Student: What is the target, and where does the binder sit?

Tutor: It is ribonuclease VapC from Actinomycetes. The site is a largely helical surface, with nonpolar side chains bordered by polar ones and a loop. Everything said here about structures and binding comes from computational prediction, not measurement.

Student: Here is the target: MSALIDSSVWIAHLRAPHPGLAPSLEGVQQRYGRLVTCEPVAMELLAGARGAEIAVVEALVDGLGQLPLEPLVDFRIAASLYRDAKHAGHTVRSLVDCLIAAVALRHDATVVHRDRDFEMLALVSPLRVERCD

And here is the starting design, a 79-residue minibinder: MKTRLEYLKEVLEEAKNADPTDREELKDAAVVVVKAYKNDPELIIKLMGMLSPNLSKEEQKEFLKIIIEALEKIIKAAE

In silico complex, binder last:
């Protein structure tokens, strides 16, 4: 079972005021055995990286296993997730998060996150989520 | 023109002689390591801590040790 690490967790690692305040990914790796990324997460990380972060993010994205995006399937799942959340009274702030959730659902991966969007998406789908504080 | 191996050996010597409180020097060495060793996400995650603004002196020394050990392994594998 893979842990798809959302950009919110990576950003918390990169921007932690102190290394001891960064979310613990060692425990996540032990429980799931493998940390993975996907193209929407990589896009958000690369777009937001600055200074020395760029080289680190590039190496990370290149070194992690990738869950392949299936465009015709995943974008449609993402759109359905957005509508279902909205119908349930939750406005998801990012369609990119819906796309990440779609990839995770299709690959039976758990989204490890620090973003309430994924909690809302888990309320309207079989998506498994784990908050990483 | 320097080879990649010669370049890595120079970075290793600079790291061994570095002032552990020189954060820019530590960051530069860490970038070299992550570019050379990108198939080890655990090492990359560990080195992310170097980007934190509030590193203690002991943390900087520990990161320098990690960088030196990684460079030594990369160089040994390439020889």
């Amino acid at each position: 079972m893979s842990a798809l690490i959302d950009s919110s967790v990576w950003i918390a690692h990169l921007r932690a005021p102190h290394p001891g305040l960064a979310p613990s990914l060692e425990g996540v790796q032990q429980r799931y055995g493998r940390l993975v990324t996907c193209e929407p997460v990589a896009m958000e990380l690369l777009a937001g990286a600055r200074g020395a972060e760029i080289a680190v993010v590039e190496a990370l994205v290149d070194g992690l296993g990738q869950l392949p995006l299936e465009p015709l399937v995943d974008f449609r799942i993402a759109a359905s997730l957005y509508r279902d959340a909205k119908h349930a009274g939750h406005t998801v702030r990012s369609l990119v998060d819906c796309l990440i959730a779609a990839v995770a659902l299709r690959h039976d991966a758990t989204v490890v996150h620090r973003d309430r969007d994924f909690e809302m998406l888990a309320l309207v789908s079989p998506l498994r989520v784990e908050r990483c504080d | 023109m320097k080879t990649r191996l010669e370049y890595l050996k120079e970075v290793l010597e600079e790291a061994k002689n570095a002032d552990p409180t020189d954060r820019e020097e530590l960051k530069d060495a860490a970038v070299v390591v992550v570019k050379a060793y990108k198939n080890d996400p655990e090492l990359i995650i560990k080195l992310m801590g170097m980007l934190s603004p509030n590193l203690s002196k002991e943390e900087q020394k520990e990161f320098l040790k990690i960088i030196i050990e990684a460079l030594e392994k990369i160089i040994k594998a390439a020889e």

What does the binder mutation E42L do?

Tutor: Glu42, in the binder's third helix, hydrogen-bonds to the target's Gln29 and rests against it. With leucine, computed binding goes down, and no reliable pose emerges. Leucine probably gives up the hydrogen bond without adding enough in return.

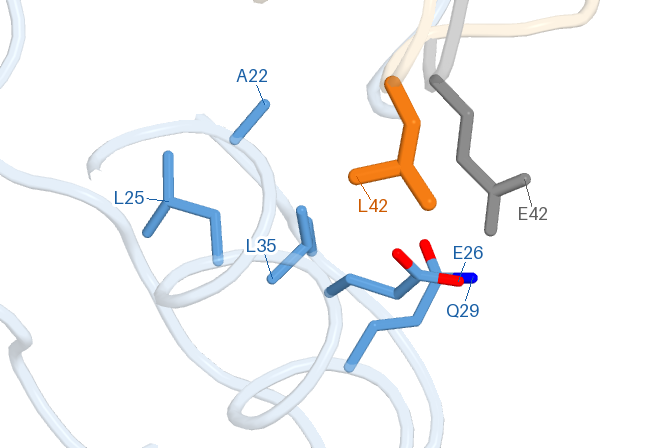
E42L near the target's Leu25, Glu26, Gln29 and Leu35, with the old side chain gray, the new one orange and target residues blue. Here and below, any dashes link polar atoms that lie close in one sampled model; a bond that most other predictions lack is treated as absent in the text.

Student: What about F63I, in the fourth helix?

Tutor: Phe63 lies against the target's Pro19. This variant is disfavored by the calculation and has no dependable pose. Aromatic rings stack well on proline, which the shorter, branched isoleucine may be unable to imitate.

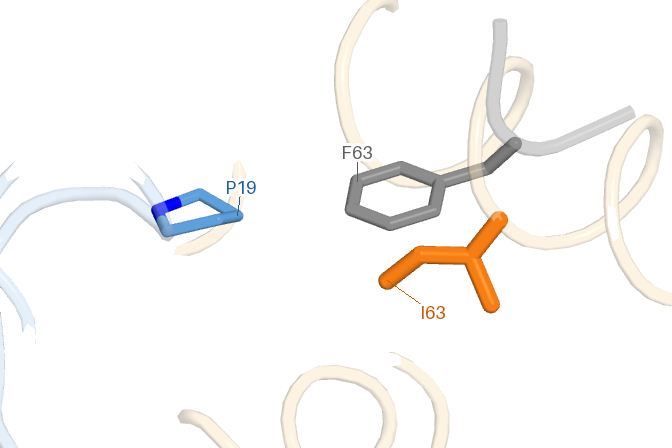
F63I beside the target's Pro19.

Student: And E42F?

Tutor: This again removes the glutamate that bonds to the target's Gln29. Computed binding goes up, making this variant the current lead. Phe42 touches the target's Leu25, Glu26, Gln29 and Leu35. Elsewhere, binder Val31 and Leu51 reach target Ala52 and binder Ile45 reaches target Leu21, while binder Ser52 loses its hydrogen bond to the backbone of target Ala16. Since leucine did not help, the ring's breadth probably matters more than greasiness alone.

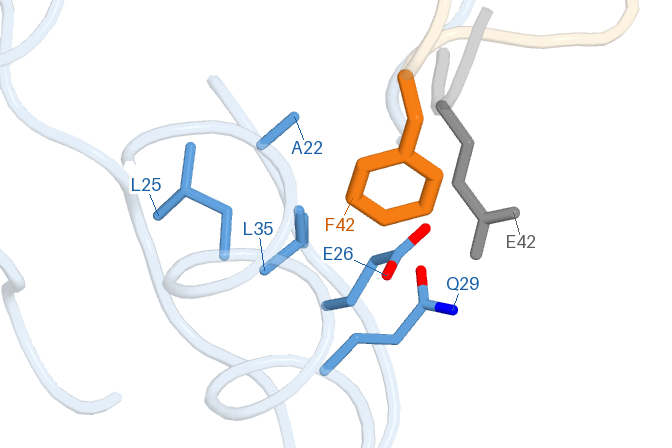
E42F among the target's Leu25, Glu26, Gln29 and Leu35.

Student: How does L51A fare on that lead?

Tutor: Leu51, in the third helix, contacts the target's Leu14, Ala52, Glu53 and Val56. Alanine sends computed binding down. Ala51 meets only target Pro17, and binder Val31 loses target Ala52 and Ala55. A methyl group seems too small to hold this side of the interface in place.

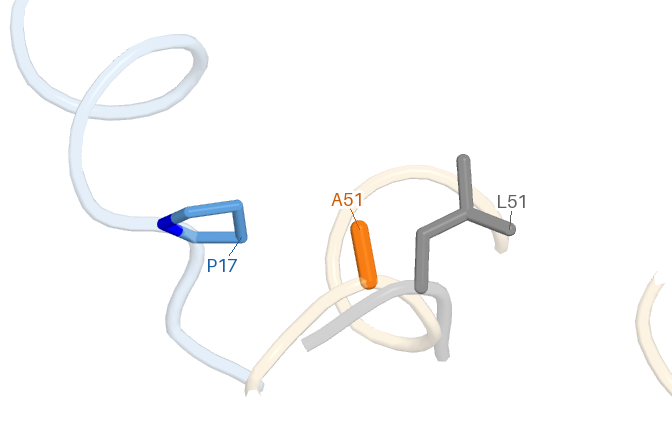
L51A near the target's Pro17, with the old binder laid onto the new pose.

Student: Suppose V31A, K38S, P41A and F42Q come together.

Tutor: Val31 touches the target's Ala52 and Ala55, Lys38 grazes its Gly63, Pro41 meets its Leu64, and Phe42 covers the patch around its Leu25. Computed binding drops sharply, leaving no trustworthy pose. Lost nonpolar surface is a plausible cause, but no single mutation can be blamed.

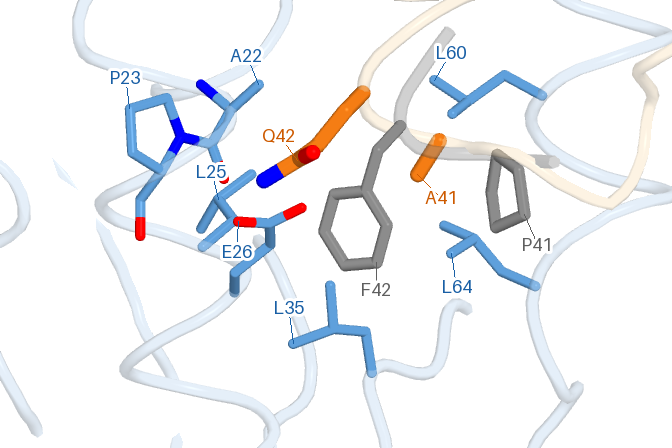
F42Q and P41A near the target's Leu25, Glu26, Leu35 and Leu64, with the variant laid onto the earlier pose.

Student: What about F42N alone?

Tutor: It replaces the ring lying on the target's Leu25, Glu26, Gln29 and Leu35. The calculation strongly disfavors it and cannot place the binder with confidence. Asparagine is short and polar, so it presumably leaves those leucines uncovered.

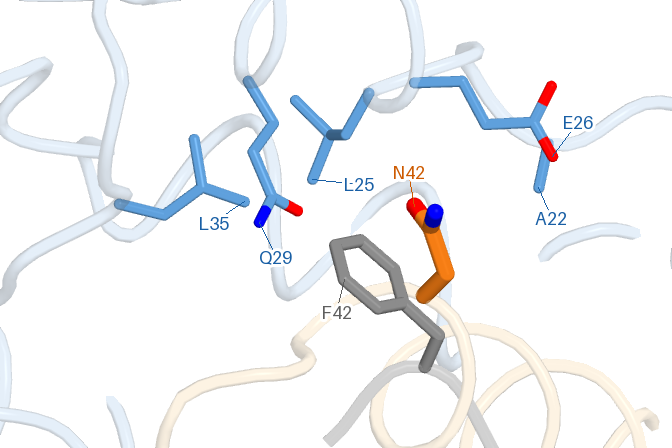
F42N facing the target's Leu25, Glu26, Gln29 and Leu35.

Student: And I45G?

Tutor: Ile45, in the third helix, nestles against the target's Trp10, Leu21 and Ala22, and its backbone hydrogen-bonds to target His13. Computed binding falls steeply, with no settled pose. Glycine likely leaves a cavity and makes the helix more flexible.

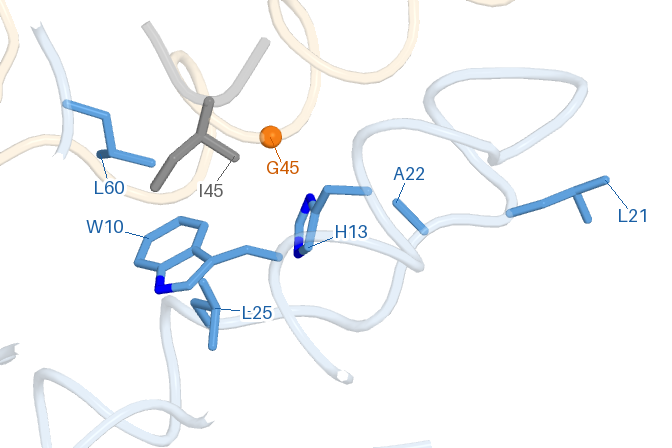
I45G near the target's Trp10, His13, Leu21 and Ala22.

Student: What happens next door with I44F?

Tutor: Ile44 sits on the target's Ala59 and Leu60. Phenylalanine is heavily disfavored by the calculation, and the binder's placement becomes uncertain. The helices may approach too closely here to admit a ring.

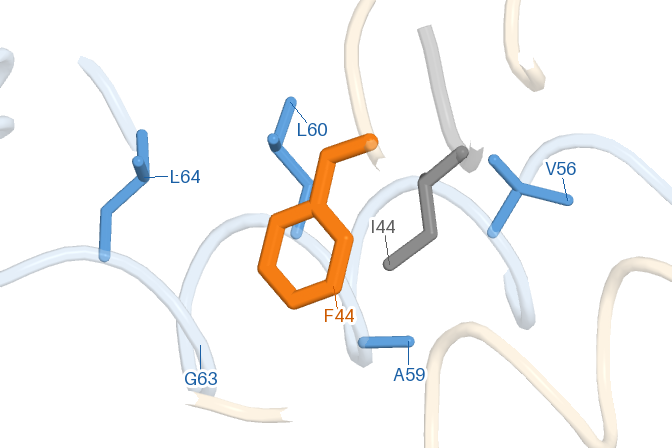
I44F beside the target's Val56, Ala59 and Leu60.

Student: How about I45L?

Tutor: This swaps the isoleucine against the target's Trp10, Leu21 and Ala22 for its isomer. Computed binding goes far down, again without a credible pose. Size is unchanged, so shape is the likely issue: isoleucine branches at the beta carbon, next to the backbone, while leucine branches farther out.

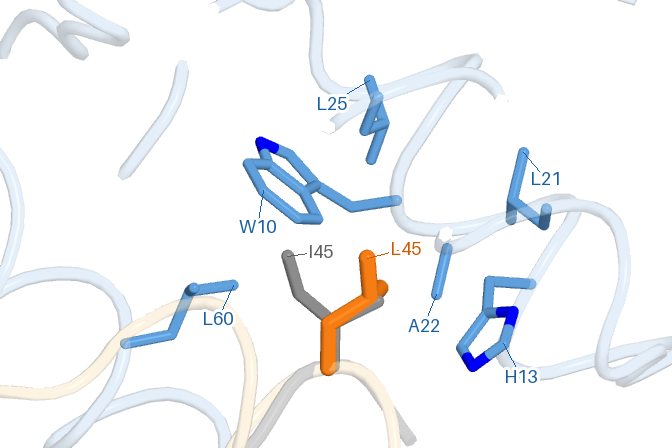
I45L near the target's Trp10, His13, Leu21 and Ala22.

Student: What do N17K, D28K, V34A and L51F do together?

Tutor: Asn17 and Asp28 have no lasting target contact. Val34, in the second helix, touches the target's Val56 and Ala59, and Leu51 its Leu14, Ala52, Glu53 and Val56. The calculation favors this variant, and all four mutations enter the current lead. Ala34 keeps only Val56, Phe51 keeps Ala52, Glu53 and Val56, and binder Met48 loses Val56. The lysines make no steady contact. A larger residue at 51 may complement a smaller one at 34, but the credit cannot be divided.

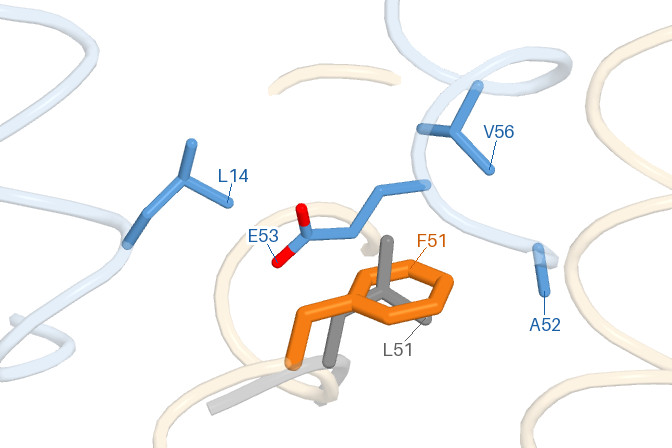
L51F near the target's Leu14, Ala52, Glu53 and Val56.

Student: What about P53L, in the loop after the third helix?

Tutor: Pro53 only brushes the target's Leu14 and Arg15. Down goes computed binding, and Leu53 finds no steady partner. Proline's value may lie in stiffening the loop.

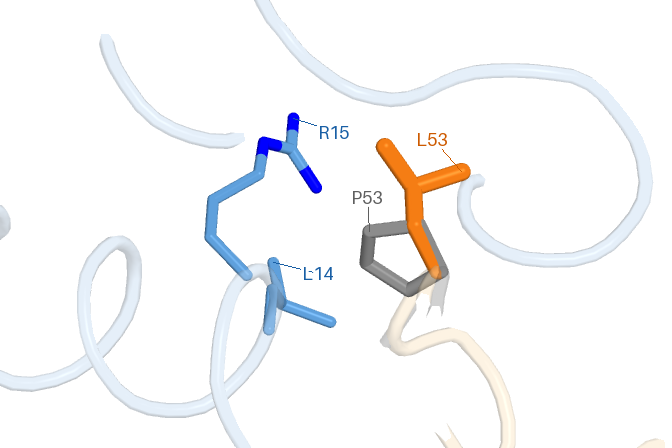
P53L near the target's Leu14 and Arg15.

Student: Consider A34R, F42R, F51L and S52N as a set.

Tutor: Ala34 touches the target's Val56, Phe42 its Leu25 patch, and Phe51 its Ala52, Glu53 and Val56. Ser52 hydrogen-bonds to the backbone of target Arg15 and lies against Pro17. The set is strongly disfavored by the calculation and yields no reliable pose. Long, charged arginines probably suit these nonpolar spots poorly, though the effects cannot be separated.

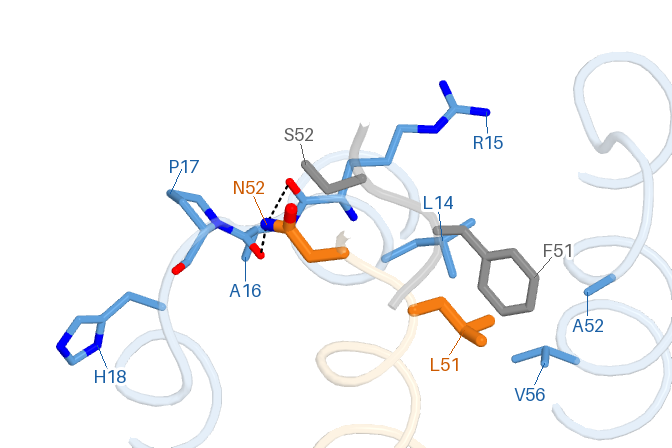
S52N and F51L near the target's Leu14, Arg15, Pro17, Ala52 and Val56.

Student: And V31R by itself?

Tutor: Val31, in the second helix, rests on the target's Ala52 and Ala55. Computed binding goes down a long way. Arg31 retains only Ala55, although binder Ile44 picks up target Val56. The small alanines seem to suit a compact nonpolar partner, and offer nothing to balance a charge.

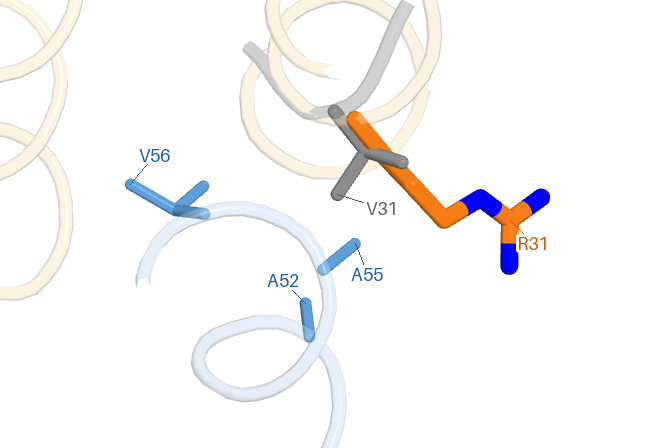
V31R beside the target's Ala52, Ala55 and Val56.

Student: What does A34L change?

Tutor: Ala34 contacts just the target's Val56. Leucine brings a large fall in computed binding. Leu34 reaches target Val56 and Ala59, and binder Met48 regains Val56, but binder Val31 loses target Ala52 and binder Phe51 loses target Glu53. The extra bulk may prop the helices apart, gaining local contact at its neighbors' expense.

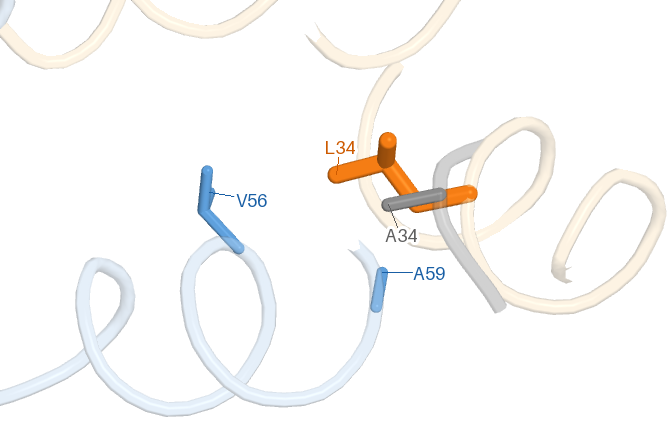
A34L against the target's Val56 and Ala59.

Student: What about L64K in the binder?

Tutor: The binder's Leu64, in the fourth helix, has no persistent target contact. Computed binding rises, so Lys64 joins the current lead. It has no persistent contact either, and the interface does not explain the gain.

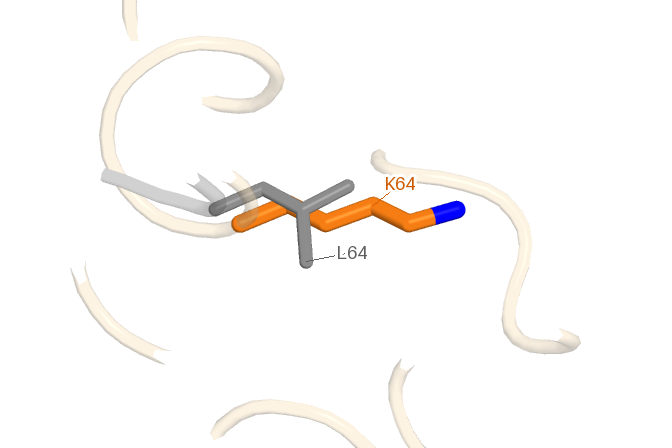
L64K, with no target residue close enough to be drawn.

Student: And A30V?

Tutor: Ala30, in the second helix, skims the target's Val56. Computed binding stays about level, and the lead keeps alanine. Val30 also just skims Val56, while binder Lys46 loses touch with target Ala22. This position seems peripheral enough to take either small side chain.

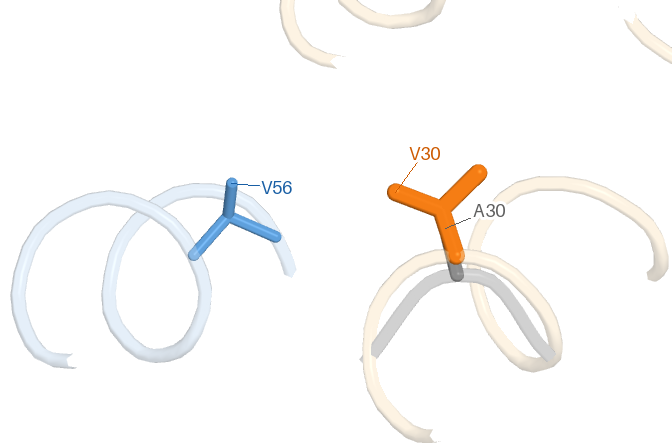
A30V near the target's Val56.

Student: How do A30D, P41K, M48P and F51L fare together?

Tutor: Ala30 grazes the target's Val56, Pro41 meets its Leu64, Met48 its Trp10, Leu14 and Leu60, and Phe51 its Ala52, Glu53 and Val56. Computed binding plunges, and no pose is convincing. Proline inside the third helix is a natural suspect because it breaks backbone hydrogen bonding, but this variant does not isolate it.

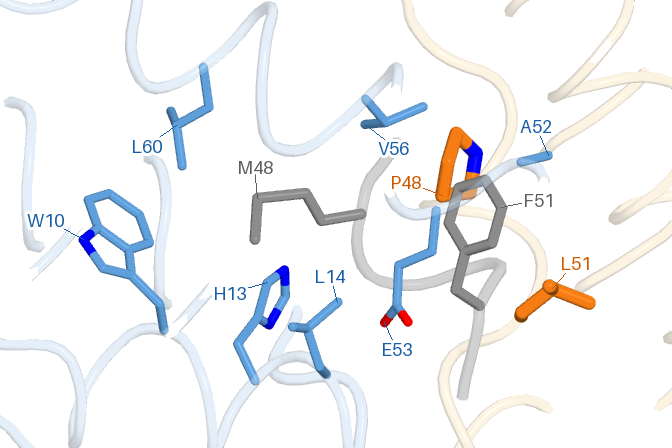
M48P and F51L near the target's Trp10, Leu14, Val56 and Leu60, with the variant laid onto the earlier pose.

Student: What happens with I45T?

Tutor: Ile45 still touches the target's Trp10, Leu21 and Ala22, with its backbone bonded to target His13. Computed binding is essentially unchanged, and the lead retains isoleucine. Thr45 preserves all those interactions. Threonine is beta-branched like isoleucine, whereas glycine and leucine are not, which suggests that shape counts for more here than being wholly nonpolar.

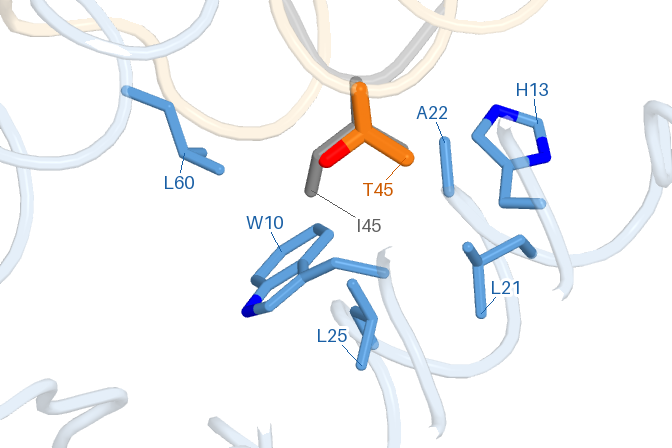
I45T near the target's Trp10, His13, Leu21 and Ala22.

Student: And M50I?

Tutor: Met50, in the third helix, makes no steady contact with the target. The mutation is favored by the calculation and is carried forward. Ile50 also stays clear of the target, but binder Met48 trades target Trp10 for His13, binder Ser52 gains a hydrogen bond to the backbone of target Leu14, and binder Phe63 meets target Pro17. The effect looks indirect, perhaps a repacking within the binder.

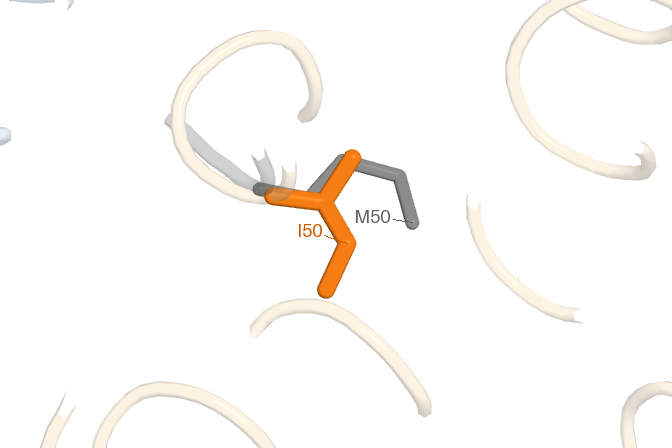
M50I, with no target residue near enough to be drawn.

Student: Which design comes out best overall?

Tutor: That variant, which carries N17K, D28K, V34A, E42F, M50I, L51F and L64K. Its computed binding is far above the start's, and its interface is predicted with confidence.

Its sequence is: MKTRLEYLKEVLEEAKKADPTDREELKKAAVVVAKAYKNDPFLIIKLMGIFSPNLSKEEQKEFKKIIIEALEKIIKAAE

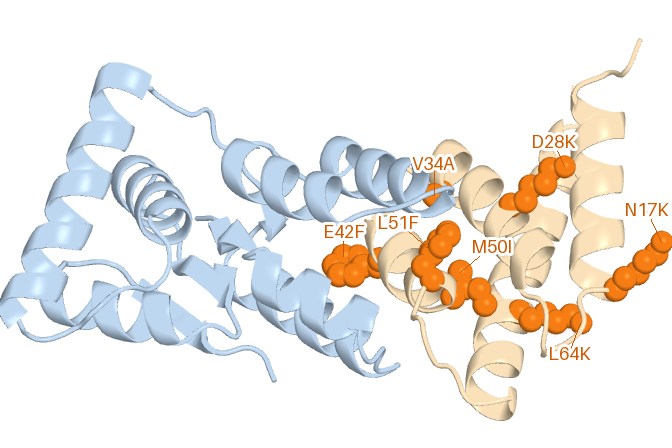
The final complex, with the target pale blue, the binder pale orange and side chains that differ from the start as orange spheres.

Student: So what does this target want from a binder?

Tutor: The predictions favor a closely fitted, mostly nonpolar face centered on the binder's third helix. They favor an aromatic ring at 42 over the target's Leu25 and Leu35, a beta-branched residue at 45 against its Trp10 and Leu21, and isoleucine over phenylalanine at 44 against its Ala59 and Leu60. Position 51 appears to need a large hydrophobe beside target Val56. Binder Met48 covers target His13, Leu14 and Leu60, though it is never varied alone.

On the second helix, they favor compact side chains at 31 and 34, facing the target's Ala52, Ala55 and Val56. Near the target's loop, the best design has Ser52 bonding to the backbone, Pro53 beside it, and Phe63 against target Pro17. Lys64 and Ile50 are favored even without touching the target.

The changes to avoid, by these predictions, are extra bulk at 34 or 44, arginine at 31, leucine or asparagine at 42, glycine or leucine at 45, alanine at 51, leucine at 53 and isoleucine at 63.